# Substitutions in a minibinder against ALBA3

The target is endonuclease ALBA3 from Plasmodium falciparum.

Target sequence: MASTEEVSQERSENSIQVSMTKKPTFYARIGKRMFTGNEEKNPFDEVIITGLGNATKIAIGAASIMEKEDIGQIVKVQTAYFSSDRINRRIPKITIVLKKHPDFVAN

Starting binder sequence: GPPPLSDAELKKQIKSLKPGDAAASVKLFPKALGLGNEDIVELTKKQFKLLVKFLDAIDDGDEKAAFRIAKKLR

Predicted complex (target, then binder):
């Protein structure tokens, strides 16, 4: 997990690339921790959630949970497409940017 | 950009979507808006909320709801 985050990530310290192996609640909890910070890392003001292919639904779900629970507010939603040679030449990617909710309460 | 999908084309595309195939559903969504196959599409909050409902409708197998939601995008 940590090793995949080291690859060329200018804003990736505050980004969460979701996969199909975890539920949206798992990633919403990561986003909440990014807004909370800890002794070693200052809280982020923004969190970025991305998903590729079918993981787009997991990203959408995580962002929706964060907004519903007043953890974050969605400020940007972007879909993008990648070409692939195989059968489905366009693979969707969703990028969702959330800022910390004004009423967010750190634990 | 290209024109939005006609009602007939939209119904045909929705019929081809399968529950659990979010990739296909997210791929269709900008076409319903007439944004075509642009590489990058920004959605408003309202469009995002409609996308959420659209995906849920597809996963429930509710083609009529999915069509109604997609028409609200136009």
């Amino acid at each position: 997990m940590a090793s995949t985050e080291e690859v060329s990530q200018e804003r990736s310290e505050n980004s969460i690339q979701v996969s199909m192996t975890k539920k949206p609640t798992f990633y919403a909890r990561i986003g909440k921790r990014m807004f909370t910070g800890n002794e070693e890392k200052n809280p982020f003001d923004e969190v970025i959630i991305t998903g590729l292919g079918n993981a787009t639904k997991i990203a959408i779900g995580a962002a929706s949970i964060m907004e519903k629970e007043d953890i974050g507010q969605i400020v940007k939603v972007q879909t993008a497409y990648f070409s692939s040679d195989r059968i489905n030449r366009r693979i969707p990617k969703i990028t969702i940017v959330l800022k910390k909710h004004p009423d967010f309460v750190a634990n | 950009g290209p024109p939005p999908l006609s009602d007939a084309e939209l119904k045909k595309q929705i019929k081809s979507l399968k529950p659990g195939d979010a990739a296909a559903s997210v791929k269709l969504f900008p076409k319903a808006l007439g944004l075509g196959n642009e590489d990058i599409v920004e959605l408003t909050k309202k469009q995002f909320k409609l996308l959420v409902k659209f995906l849920d409708a597809i996963d429930d197998g509710d083609e009529k709801a999915a069509f109604r939601i997609a028409k609200k995008l136009r």

Every structure and outcome here reflects how a prediction model sees the interface, and none comes from an experiment.

## The paired strand and helix 2

What happens when the starting binder receives V41A and V52A?

Predicted affinity is about unchanged, so the starting design remains the current lead. Binder position 41 pairs with target T79 through a backbone hydrogen bond, which alanine can make as well as valine. In helix 3, binder V52 only grazes target I60 and S64, so shortening it probably sacrifices little.

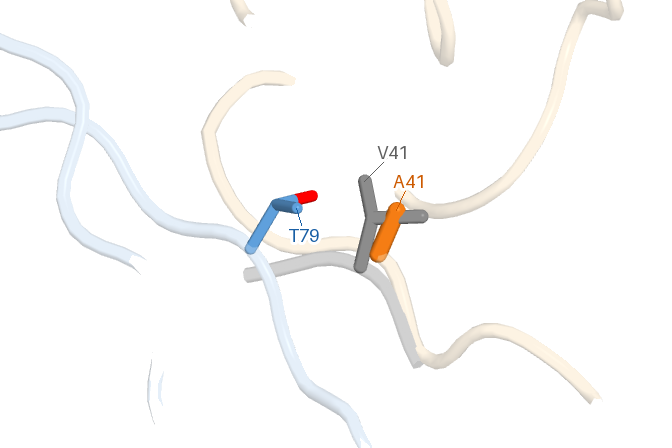
V41A is shown beside target T79, with the old side chain gray, the new one orange and the target blue. In every panel, a dashed line is a polar contact in that particular model; the description keeps to bonds found in a majority of the models.

How does the current lead respond to A22Y with V41L?

Predicted affinity decreases, and neither substitution is kept. In helix 2, binder Y22 retains target N54 and reaches target M20 and K57, but the salt bridge from binder D59 to that lysine disappears. Binder L41 preserves the strand pairing. The tyrosine may crowd its surroundings, though either substitution could be responsible.

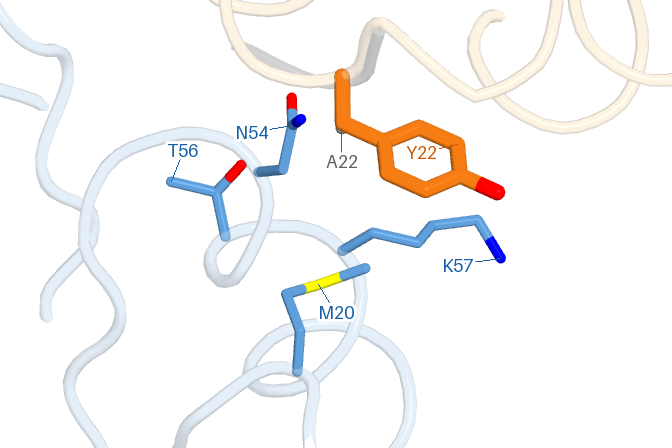
A22Y is shown with target M20, N54, T56 and K57.

## Helix 2, the loop and the binder's tail

What is the effect of combining K27I, I40V and L73A?

Predicted affinity increases, and this variant becomes the current lead. Binder K27 rests against target Y81, whereas I27 touches both that ring and target P92, a plausible setting for a nonpolar side chain. In the loop, binder V40 keeps the contact with target Q78, while position 73 in helix 4 has no steady partner. The round cannot apportion the credit.

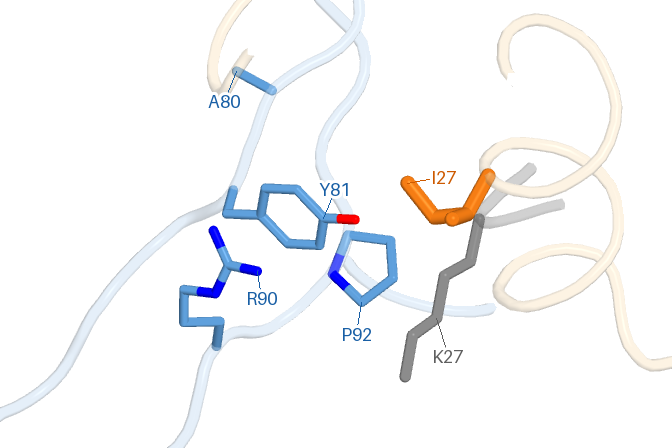
K27I is shown with target A80, Y81, R90 and P92.

Does R74Q, at the binder's C-terminus, change the prediction?

It is predicted to be advantageous and joins the current lead. Neither side chain has a lasting contact with the target. Elsewhere, binder V26 gains contact with target P92 and binder D39 a backbone bond to target Y81, while binder K49 loses a salt bridge to target E67. These distant shifts do not clearly explain the gain.

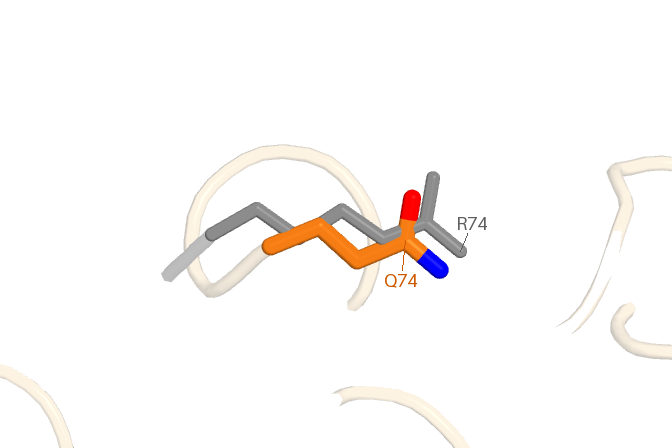
R74Q is shown with no target residue near enough to draw.

What follows from pairing D39P with V41A?

Predicted affinity increases slightly, and both substitutions are carried forward. Binder P39 gives up the backbone bond to target Y81 and only brushes target A80, while binder A41 stays paired with target T79. Binder V26 moves from target P92 to T56 and T79, and binder P30 also meets target T79. Proline may help by stiffening the loop, but it is not tested alone.

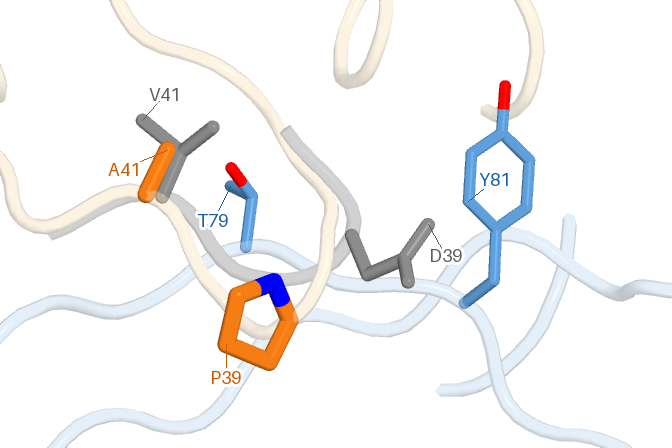
V41A and D39P are shown with target T79 and Y81.

## Across the target's sheet and helix

How do P30I, V40E and V52A fare together?

They are predicted to be tolerated, without displacing the current lead. Binder I30 lies against target T79 as proline does. Binder E40 trades packing against target Q78 and A80 for a hydrogen bond to that glutamine, perhaps an even exchange. Binder position 52 remains peripheral.

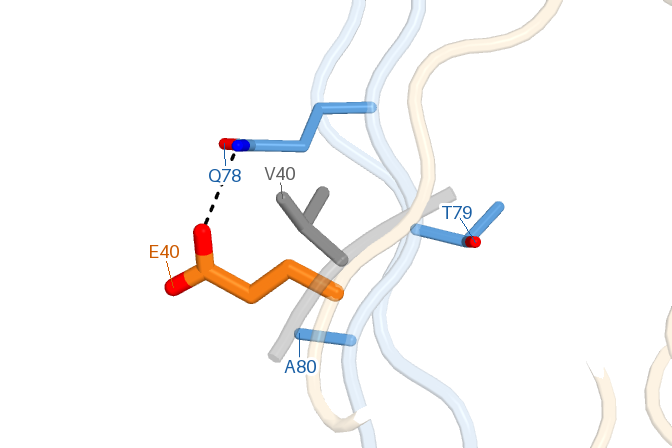
V40E is shown with target Q78, T79 and A80.

What do F48Y and D59Q do in binder helix 3?

Predicted affinity holds about level, and the current lead stays. Binder F48 sits among target I60, I74, V77 and I96, and tyrosine keeps all but I96, suggesting that either ring suits this hydrophobic patch. Binder Q59 loses the salt bridge to target K57 at no evident net cost.

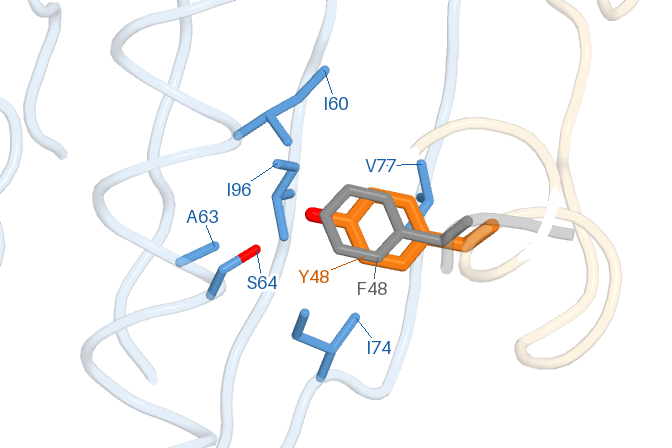
F48Y is shown with target I60, A63, S64, I74, V77 and I96.

Where does a variant with P30K and P39Y rank?

It is a comparable predicted binder and is not adopted. Binder K30 adds hydrogen bonds to target T79 and Y81, and binder Y39 leans on target Y81 and bonds to its backbone. Losses elsewhere, including binder V26 leaving target T56 and T79, may offset these additions.

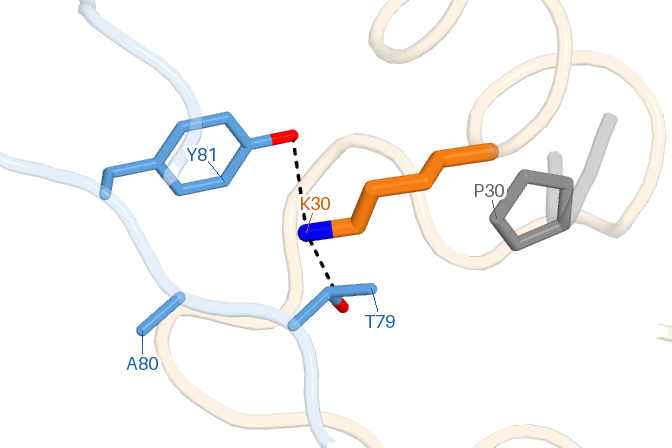
P30K is shown with target T79, A80 and Y81.

What results from G20L, N37L and L43W?

The combination is predicted to be damaging and is dropped. On the strand, binder W43 stays paired with target V77 and spreads onto target Q78 and T79, while binder V26, P30 and V40 lose contacts with that stretch. The large ring may displace them. However, binder L37 also forfeits a hydrogen bond to target T79, so the cause is uncertain. Binder position 20 only skims target N54 in either form.

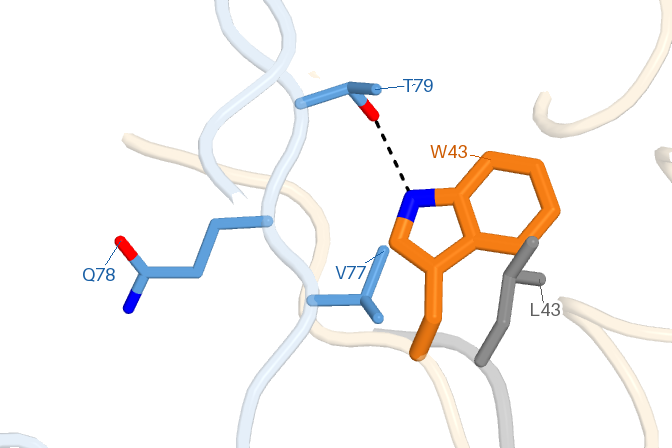
L43W is shown with target V77, Q78 and T79.

How does the prediction respond to V26L with F48I?

Predicted affinity decreases sharply, and the current lead stands. Binder I48 still touches target I74 and V77 but no longer reaches I60 or I96 in the same patch. Binder L26 keeps target T56 and exchanges target T79 for P92. An underfilled hydrophobic patch is a likely explanation, since the larger tyrosine is tolerated there, although V26L may contribute.

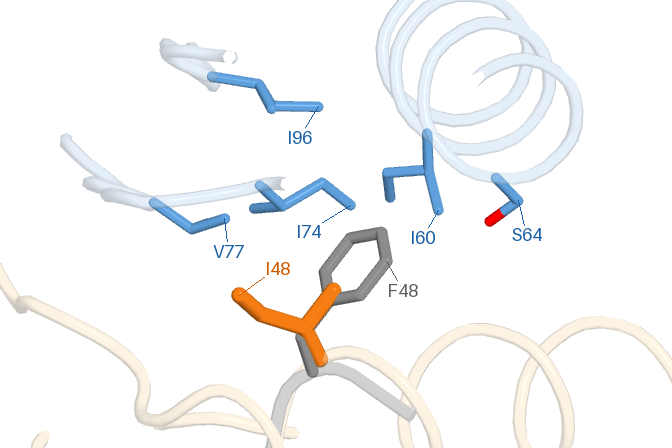
F48I is shown with target I60, S64, I74, V77 and I96.

What if two charged binder residues are replaced, through E38L and K45Y?

The pair is predicted to be tolerated but is not retained. Binder L38 loses the contact with target Y81 and the salt bridge to target R90. Binder Y45 replaces a salt bridge to target E67 with a hydrogen bond. These charge pairs may contribute little, as is common where water competes for them.

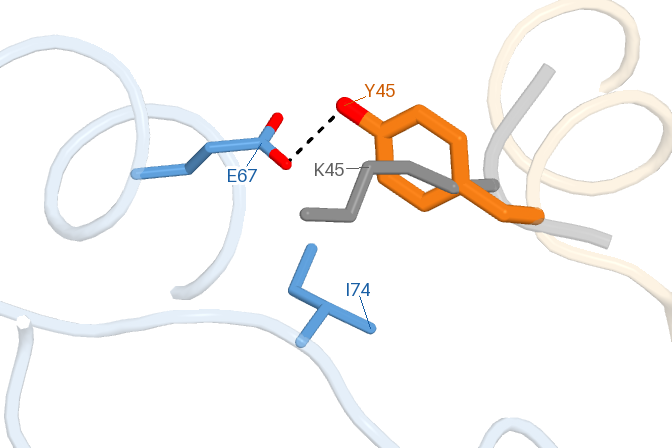
K45Y is shown with target E67 and I74.

What does V52A do by itself?

Predicted affinity scarcely moves, so the current lead keeps valine. That side chain lightly touches target I60 and S64, and alanine brushes only the former. This agrees with the earlier rounds containing V52A and suggests that the position bears little load.

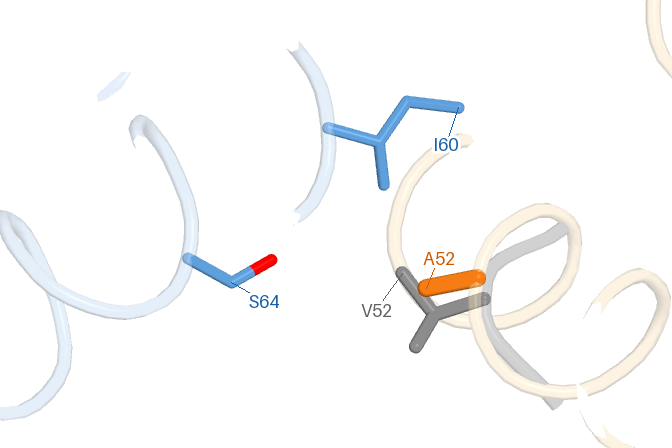
V52A is shown with target I60 and S64.

## Around target T79 and Y81

What comes of introducing N37D and A41E?

The result is a poorer predicted binder, which is set aside. In the loop, binder N37 hydrogen-bonds to target T79 and rests on target Y81, whereas aspartate holds neither contact. Binder E41 keeps its backbone pairing, but binder E38 loses target Y81 and R90. Extra negative charge may unsettle this already acidic binder segment.

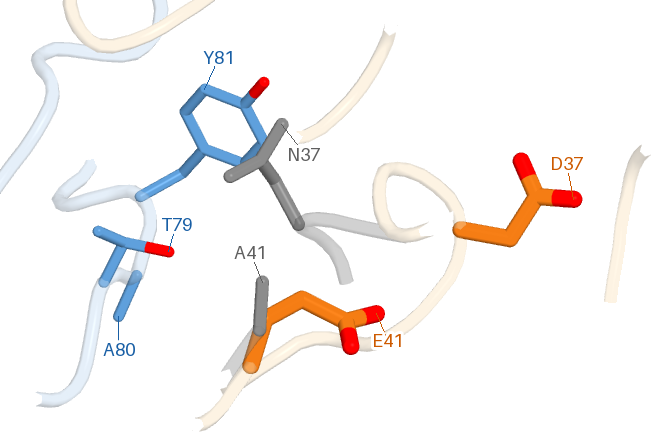
A41E and N37D are shown with target T79, A80 and Y81.

How does the single substitution N37F compare with the current lead?

Predicted affinity decreases slightly, so asparagine stays. Binder F37 covers target T79, A80 and Y81, but its ring cannot supply asparagine's hydrogen bond. A small, neutral polar residue may fit better. That bond is unlikely to be the whole explanation, because it also vanishes in the tolerated E38L and K45Y round.

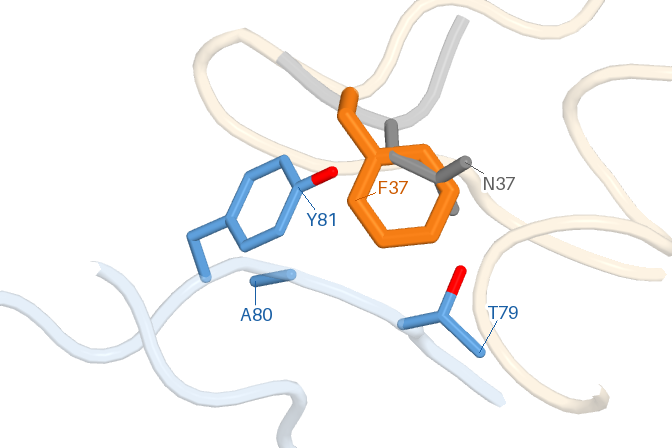
N37F is shown with target T79, A80 and Y81.

What is the outcome of P30Y with D59Q?

Together they are predicted to be damaging, and neither is kept. Binder Y30 retains target T79 and adds target Y81 and a bond to the target K93 backbone. Meanwhile, binder V26 loses target T56 and T79, and binder I27 loses target Y81. Binder Q59 holds target K57 by a hydrogen bond instead of a salt bridge. Since D59Q, P30I and P30K all appear in tolerated variants, suspicion falls on the bulky ring.

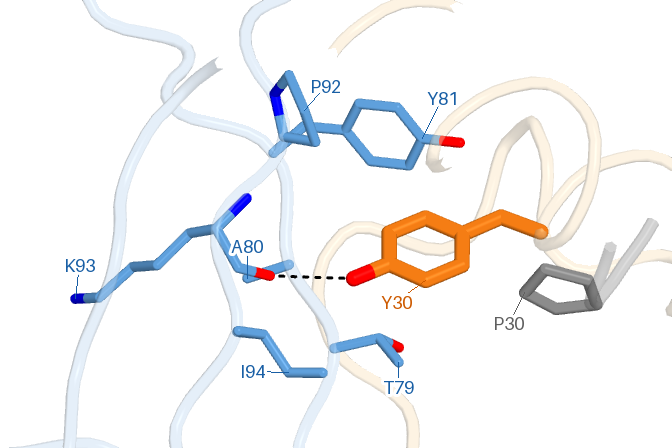
P30Y is shown with target T79, A80, Y81, P92, K93 and I94.

## Helix 2 against target G53, N54 and P92

How do D21Q and A23T affect the design?

Predicted affinity decreases, leaving the current lead in place. Binder position 21 hardly reaches target N54 before or after. Binder T23 keeps alanine's contacts with target G53 and P92 and adds hydrogen bonds to target N54, but binder A22 loses its packing there. The new bonds may not repay the cost of fitting a branched side chain, though A23T is not isolated.

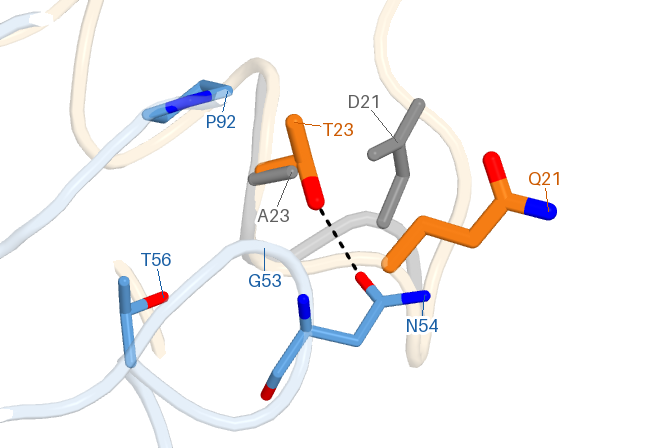
A23T and D21Q are shown with target G53, N54, T56 and P92.

What happens with A23W and L43Y?

This is a far poorer predicted binder, and it is discarded. Despite its size, binder W23 finds no partners beyond those of alanine. Binder Y43 extends onto target Q78 and T79, as tryptophan does, while binder V26 and P30 lose target T79. Bulk at either site may push helix 2 out of position.

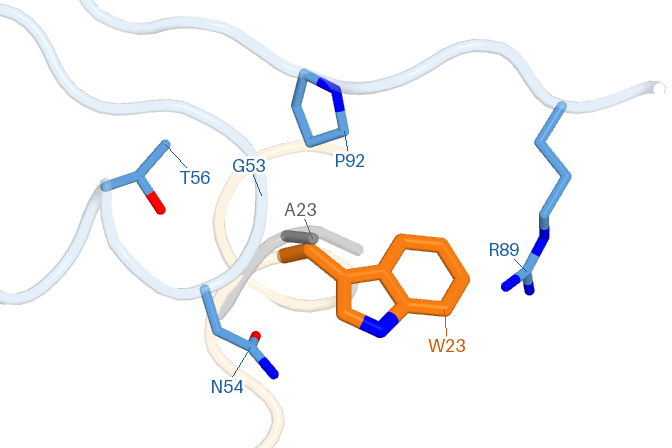
A23W is shown with target G53, N54, T56, R89 and P92.

What does I27P do within binder helix 2?

It is predicted to be tolerated, and the current lead is unchanged. Binder P27 keeps target P92 but loses target Y81, while binder L55 and D56 gain contacts with target K57. Proline often disrupts helices, and the contacts do not settle why it carries no clear penalty here.

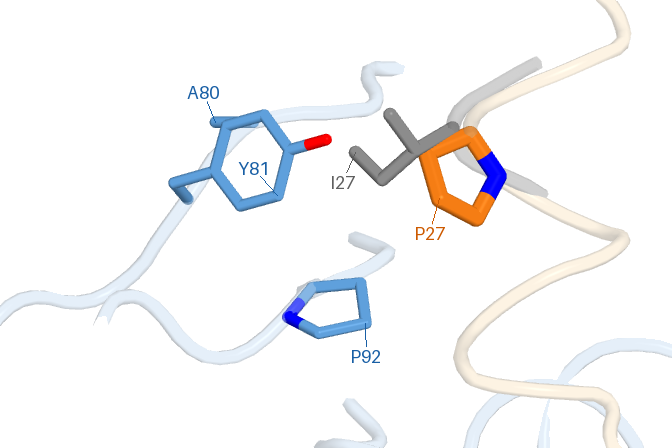
I27P is shown with target A80, Y81 and P92.

## The interface as a whole

The best design carries K27I, D39P, I40V, V41A, L73A and R74Q. It is a far better predicted binder than the start, and its interface is modelled with confidence.

Its sequence is: GPPPLSDAELKKQIKSLKPGDAAASVILFPKALGLGNEPVAELTKKQFKLLVKFLDAIDDGDEKAAFRIAKKAQ

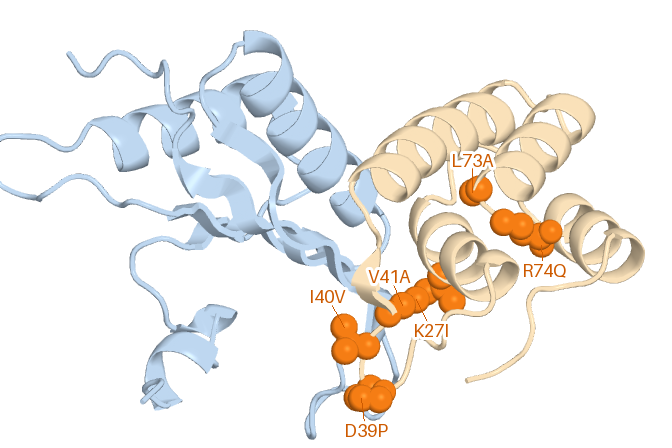
The whole final complex is shown with the target pale blue, the binder pale orange and side chains that differ from the start as orange spheres.

What, then, does this target want from a binder?

The predictions favor a short strand whose backbone, at binder positions 41 and 43, pairs with target T79 and V77. Alanine or valine suits the first position, and leucine the second. They also favor an aromatic ring at binder position 48, filling the patch of target I60, I74, V77 and I96.

In binder helix 2, the preferred pattern is alanine at 22 and 23, close to target G53 and N54, followed by modest nonpolar residues at 26 and 27 against target T56, T79, Y81 and P92. Asparagine fares best at binder position 37. The salt bridges from binder positions 38, 45 and 59 appear replaceable, as does valine at 52.

The predictions argue against larger residues at binder positions 22 and 23, aromatic rings at 30 and 43, loss of the ring at 48, and added acids at 37 and 41. These warnings come from combined substitutions, so each is an inference. Across the series, bulkier side chains often gain contacts while their neighbors lose some, without raising predicted affinity.